The target is a DUF1127 domain-containing protein from Hyphomicrobiales, and the sequence shown may be just one domain of it. Its binding site is mostly helical, with a few loop residues, and mixes nonpolar and charged side chains. The binder is a nanobody, numbered sequentially along its chain rather than by an antibody scheme. Every structure and binding outcome here comes from computation, not experiment.

Target sequence: MRDYALHRAEASEATGSLALLWTVIRNWRARRAVARLDALDDFLLHDIGVTRTEVRWAAGLPLTVNAALELEEQATRRRRRGQ

Starting nanobody: EVQLLESGGGLVQPGGSLRLSCAASGRISIILKMAWFRQAPGKERELVSEITSFGRIKYADSVKGRFTISRDNSKNTLYLQMNSLKPEDTAVYYCNAKVLTLNDYGDYWGQGTLVTVSS

## Design 1: L102T

Problem: What does L102T, in the binder's CDR3, do to the starting design?

Solution: Predicted affinity is about the same, so the swap is not kept. Leucine and threonine both hydrogen-bond to target Arg36 through their backbone, which may explain the tolerance.

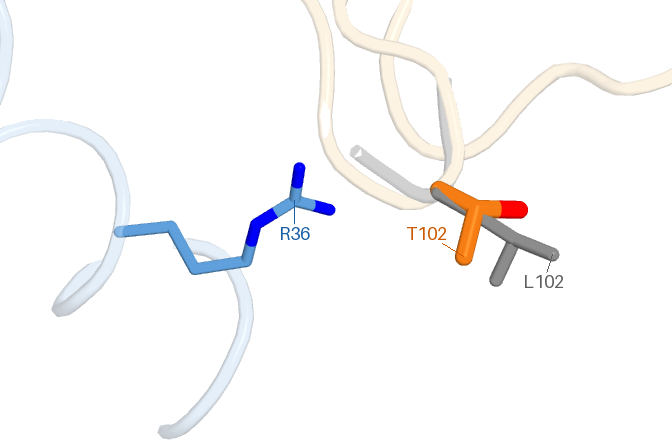
L102T beside target Arg36, with the old side chain gray, the new one orange and target residues blue. Only one of the repeated predictions is pictured each time, with dashes for its possible hydrogen bonds; some don't hold up in repeat predictions, and the text doesn't count them.

## Design 2: R56F/T101Y

Problem: How does the starting design fare with R56F/T101Y, in CDR2 and CDR3?

Solution: It comes out behind in the prediction, and both swaps are dropped. Binder Arg56 hydrogen-bonds to the target backbone at His46 and Asp47 and rests against Arg79, while Thr101's backbone bonds to target Arg36. The aromatic variant cannot be placed reliably, and neither swap can be singled out.

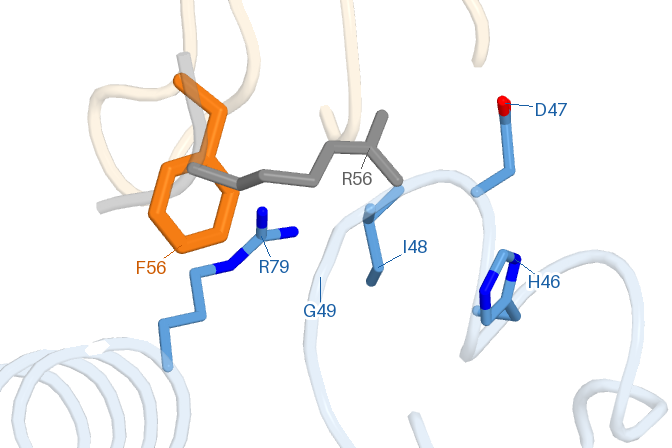
R56F with target His46, Asp47, Ile48, Gly49 and Arg79.

## Design 3: F54S

Problem: What happens when F54S shrinks a CDR2 side chain?

Solution: The swap is predicted to improve binding and is carried forward. Binder Phe54 lies against target Ile48, Val50, Leu71 and Glu72, whereas serine sits by Arg79. The pose shifts: binder Ile30 moves from target Ala33 to Ala68 and Glu72, and Thr52 loses its hydrogen bond to target Ile48. The contacts alone do not explain the gain.

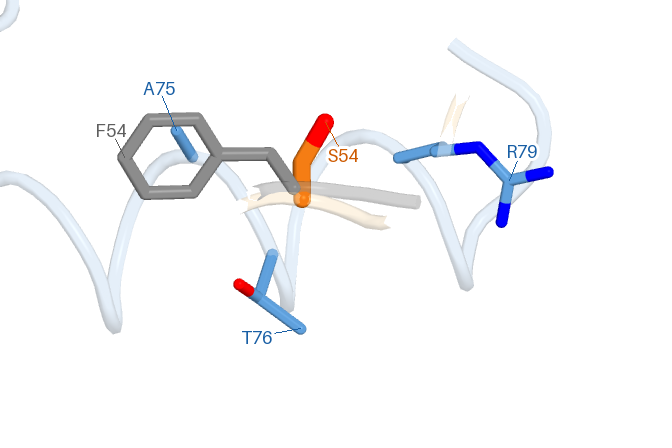
F54S with target Ala75, Thr76 and Arg79, the old binder laid onto the new pose.

## Design 4: L102F

Problem: What does L102F, a ring in CDR3, do to the Ser54 design?

Solution: The result is a large predicted loss, and leucine stays. Binder Leu102 only grazes target Arg29 and Ala30, and the variant has no dependable pose. Since threonine was tolerated earlier, the ring's bulk may be the difficulty.

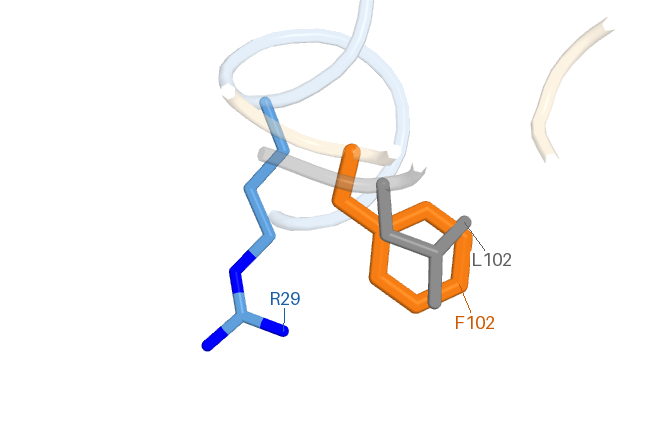
L102F near target Arg29, the variant laid onto the earlier pose.

## Design 5: N103D

Problem: How does N103D, a negative charge in CDR3, affect the best design so far?

Solution: Predicted affinity is higher, and Asp103 joins Ser54 in the binder. Asparagine only brushes target Arg29, Ala33 and Arg36. Aspartate forms salt bridges with Arg29 and Arg32, so matching this positive stretch probably accounts for the gain.

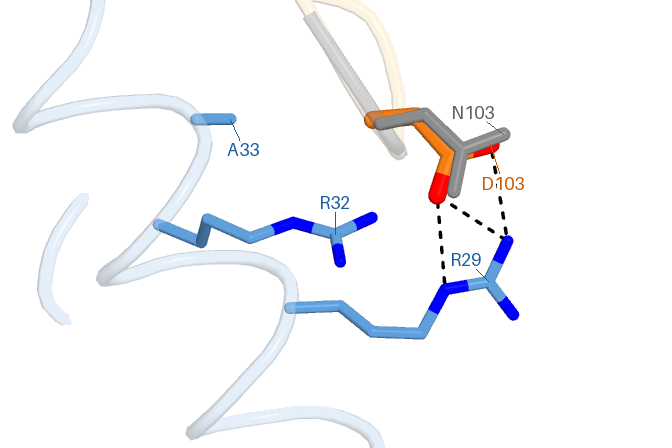
N103D with target Arg29, Arg32 and Ala33.

## Design 6: G55N/R56Q

Problem: What follows from G55N/R56Q, neighbouring amides in CDR2?

Solution: The pair comes out far behind in the prediction and is discarded. Binder Asn55 keeps glycine's backbone bond to target Arg79. Gln56 still touches Arg79 but lacks arginine's bonds to the His46 and Asp47 backbone, although binder Lys33 gains one to Asp47. This design cannot separate the swaps' effects.

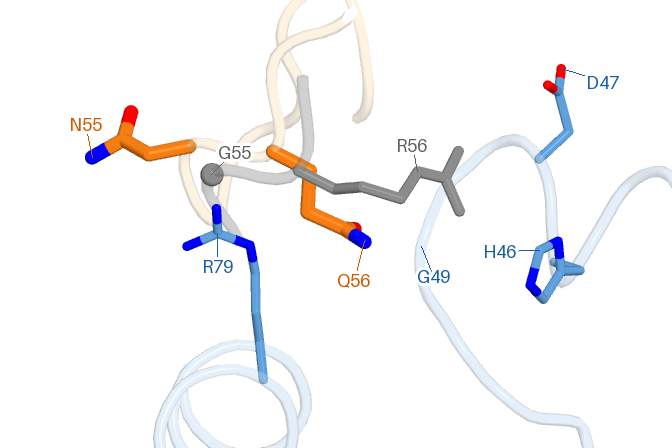
G55N/R56Q with target His46, Asp47, Gly49 and Arg79.

## Design 7: I31R/E50Y

Problem: What does I31R/E50Y, in CDR1 and CDR2, change?

Solution: It is predicted to impair binding greatly, so neither swap stays. Binder Ile31 skims target Glu72, and Glu50 sits near the like-charged Asp47. Both swaps look sensible by charge, yet the variant has no trustworthy placement and the cause is unclear.

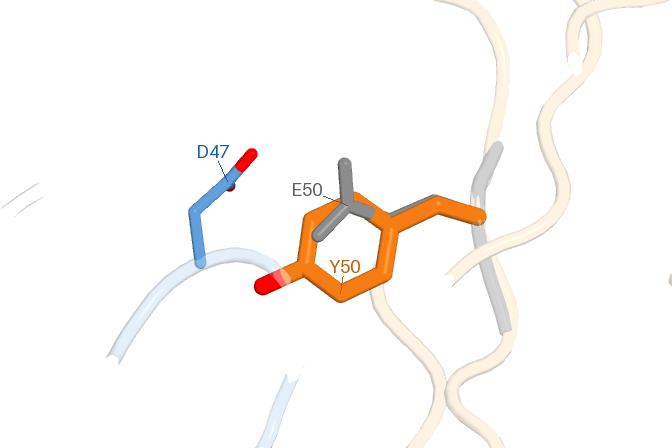
E50Y near target Asp47, the variant laid onto the earlier pose.

## Design 8: I30W

Problem: How does the Ser54/Asp103 binder respond to I30W in CDR1?

Solution: Predicted affinity is far lower, and the swap is set aside. Binder Ile30 rests on target Ala68 and Glu72, while the tryptophan variant finds no reliable pose. The larger side chain may not fit in this arrangement.

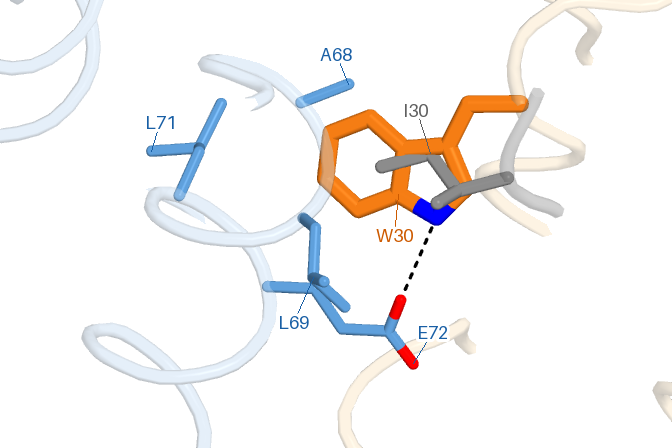
I30W with target Ala68, Leu69, Leu71 and Glu72.

## Design 9: L32E/Y105V

Problem: What is the effect of L32E/Y105V, in CDR1 and CDR3?

Solution: A large predicted loss rules out the pair. Binder Leu32 meets target Leu37 and Ile48, and Tyr105 meets Leu37 and Leu40. The variant's placement is uncertain, but adding a charge and removing a ring could each spoil the fit to this nonpolar patch.

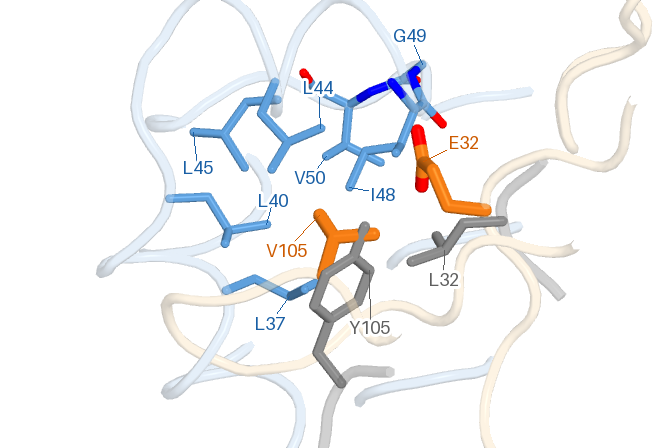
L32E/Y105V with target Leu37, Leu40, Leu44, Leu45, Ile48, Gly49 and Val50, the variant laid onto the earlier pose.

## Design 10: I30W/S54F

Problem: What happens when I30W/S54F puts rings in both CDR1 and CDR2?

Solution: The design comes out ahead in the prediction and becomes the best so far, retaining Asp103. The pose shifts, and binder Trp30 covers target Ala33, Val34, Leu37 and Ala68. Phe54 trades serine's contacts with target Ala75 and Arg79 for Ile48, Val50, Leu71 and Glu72, plus a backbone bond to Arg79. Binder Thr52 regains its bond to Ile48. Since I30W alone fared poorly, Phe54 may favor a pose with room for tryptophan.

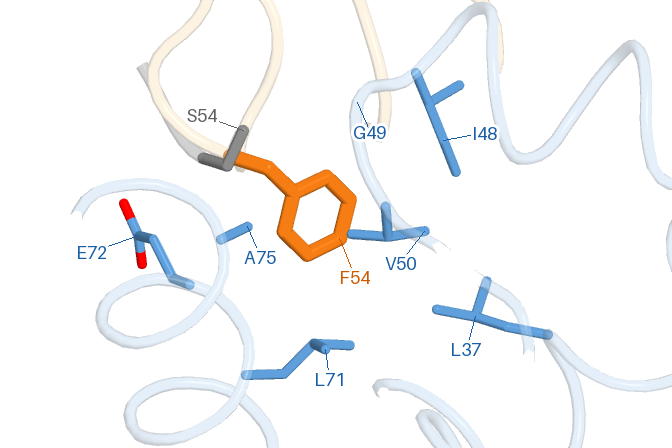
S54F with target Leu37, Ile48, Gly49, Val50, Leu71, Glu72 and Ala75, the old binder laid onto the new pose.

## Design 11: L32I

Problem: How does the Trp30/Phe54/Asp103 binder handle L32I in CDR1?

Solution: Predicted affinity falls sharply, so leucine remains. Binder Leu32 reaches target Leu37 and Ile48, but isoleucine reaches only Ile48, and neighbouring Lys33 no longer nestles against target Asp47. Side-chain shape seems to matter here as well as hydrophobicity.

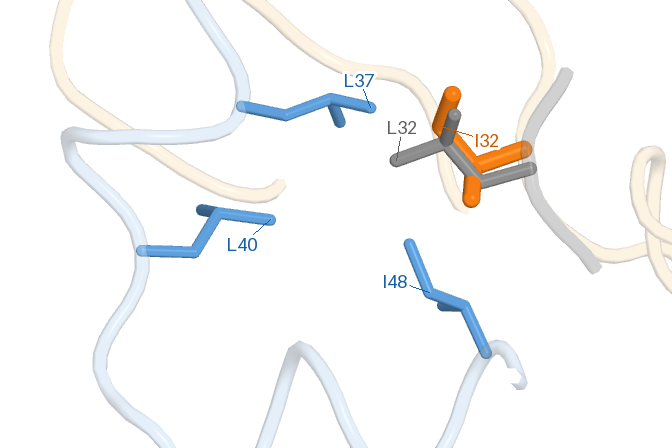
L32I with target Leu37, Leu40 and Ile48.

## Design 12: R56Q

Problem: What does R56Q do on its own in CDR2?

Solution: The prediction is essentially unchanged, and arginine stays. Glutamine gives up the salt bridge to target Asp47 and the bonds to the His46 and Asp47 backbone, lying against Gly49 and Arg79 instead. Arginine's polar contacts appear dispensable in this design.

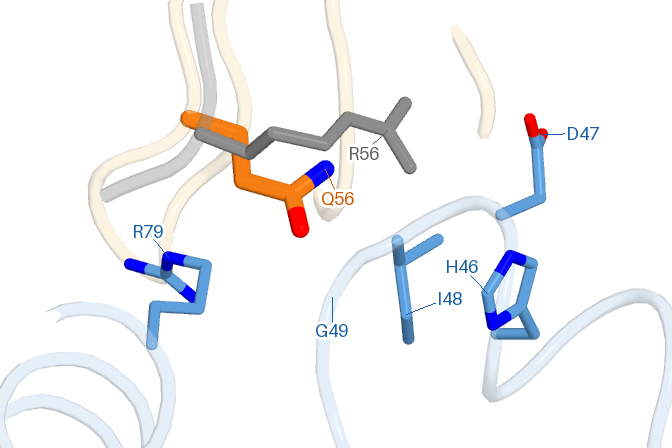
R56Q with target His46, Asp47, Ile48, Gly49 and Arg79.

## Design 13: K33N

Problem: What comes of K33N, which removes a charge from CDR1?

Solution: The swap is predicted to impair binding severely and is rejected. Binder Lys33 forms a salt bridge with target Asp47, whereas the shorter asparagine just grazes Ile48. The pose shifts, and binder Thr52, Phe54 and Arg56 lose hydrogen bonds to target Ile48, Arg79 and His46, respectively. The lysine probably helps hold the pose.

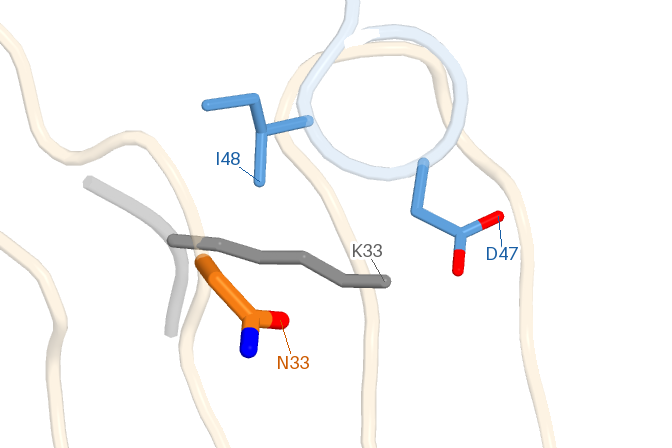
K33N with target Asp47 and Ile48.

## Design 14: G55N

Problem: How does G55N alone, in CDR2, compare with the best design so far?

Solution: It comes out about level in the prediction and is not adopted. Binder Gly55 lightly touches target Thr76 and Arg79, while asparagine hydrogen-bonds to Glu72, Thr76 and Arg79. These bonds may merely replace ones to water. Both swaps from design 6 are thus tolerated singly here, so that loss may reflect their combination or the earlier pose.

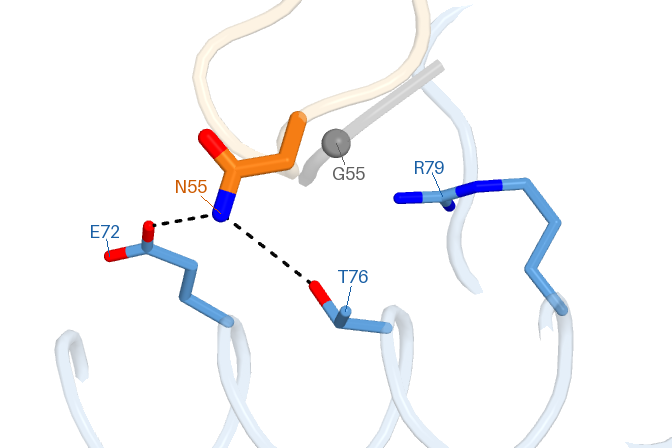
G55N with target Glu72, Thr76 and Arg79.

## Design 15: I28T

Problem: What does the small polar swap I28T do in CDR1?

Solution: It brings a large predicted loss, and isoleucine stays. Neither residue touches the target consistently. Elsewhere, binder Lys33 and Tyr105 lose close contact with target Asp47 and Leu40, while Phe54 and Leu102 gain contacts. An effect on loop shape is possible, but the contacts offer no clear explanation.

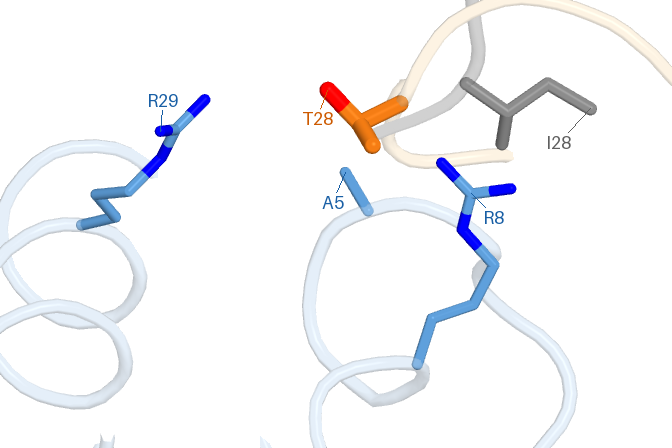
I28T with target Ala5, Arg8 and Arg29, the old binder laid onto the new pose.

## Design 16: F54Y/K98Q

Problem: How does F54Y/K98Q, in CDR2 and CDR3, turn out?

Solution: The design falls far behind in the prediction and is dropped. In a different pose, binder Tyr54 lies along target Asp47, Ile48, Gly49 and Arg79, away from phenylalanine's partners Val50, Leu71 and Glu72. Gln98 loses lysine's contact with target Leu44. Either swap, or both, could be responsible.

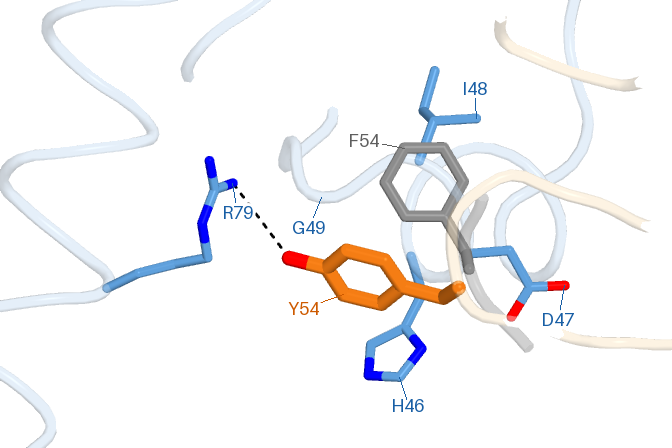
F54Y with target His46, Asp47, Ile48, Gly49 and Arg79, the old binder laid onto the new pose.

## What the predictions favor

The best overall is design 10, which differs from the start by I30W/N103D. It comes out far ahead of the start in the prediction, with a confidently modelled interface.

Final nanobody: EVQLLESGGGLVQPGGSLRLSCAASGRISWILKMAWFRQAPGKERELVSEITSFGRIKYADSVKGRFTISRDNSKNTLYLQMNSLKPEDTAVYYCNAKVLTLDDYGDYWGQGTLVTVSS

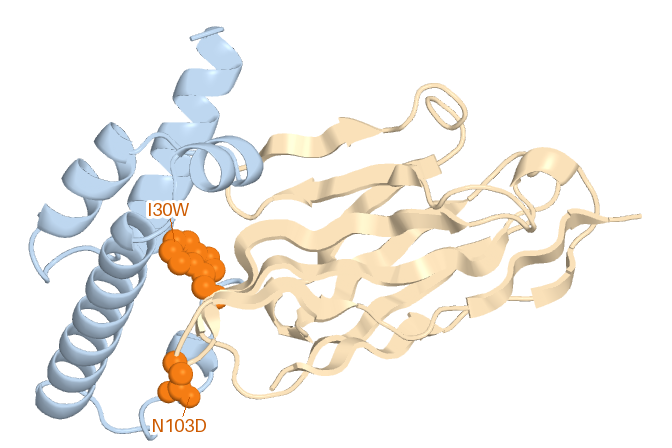
The final complex, with the target pale blue, the binder pale orange and side chains that differ from the start as orange spheres.

The predictions favor close nonpolar cover of the target surface around Leu37 and Ile48. On the binder, that means Trp30 together with Phe54, and leucine at 32, with Tyr105 lying against target Leu40 and Leu44.

They also favor a positive side chain with lysine's reach at binder position 33, facing target Asp47. Aspartate is preferred at 103, although its salt bridges appear in the earlier pose and are not among the final contacts. Binder Thr52 bonds to the backbone of target Ile48, and the CDR3 backbone bonds to target Arg36. Positions 55 and 56 each accept an amide in the final design, without predicted benefit.

The swaps to avoid are L32I, K33N, I28T and, at least alongside Ser54, I30W or L102F. The paired swaps with predicted losses also warrant caution, though the share due to each is unknown.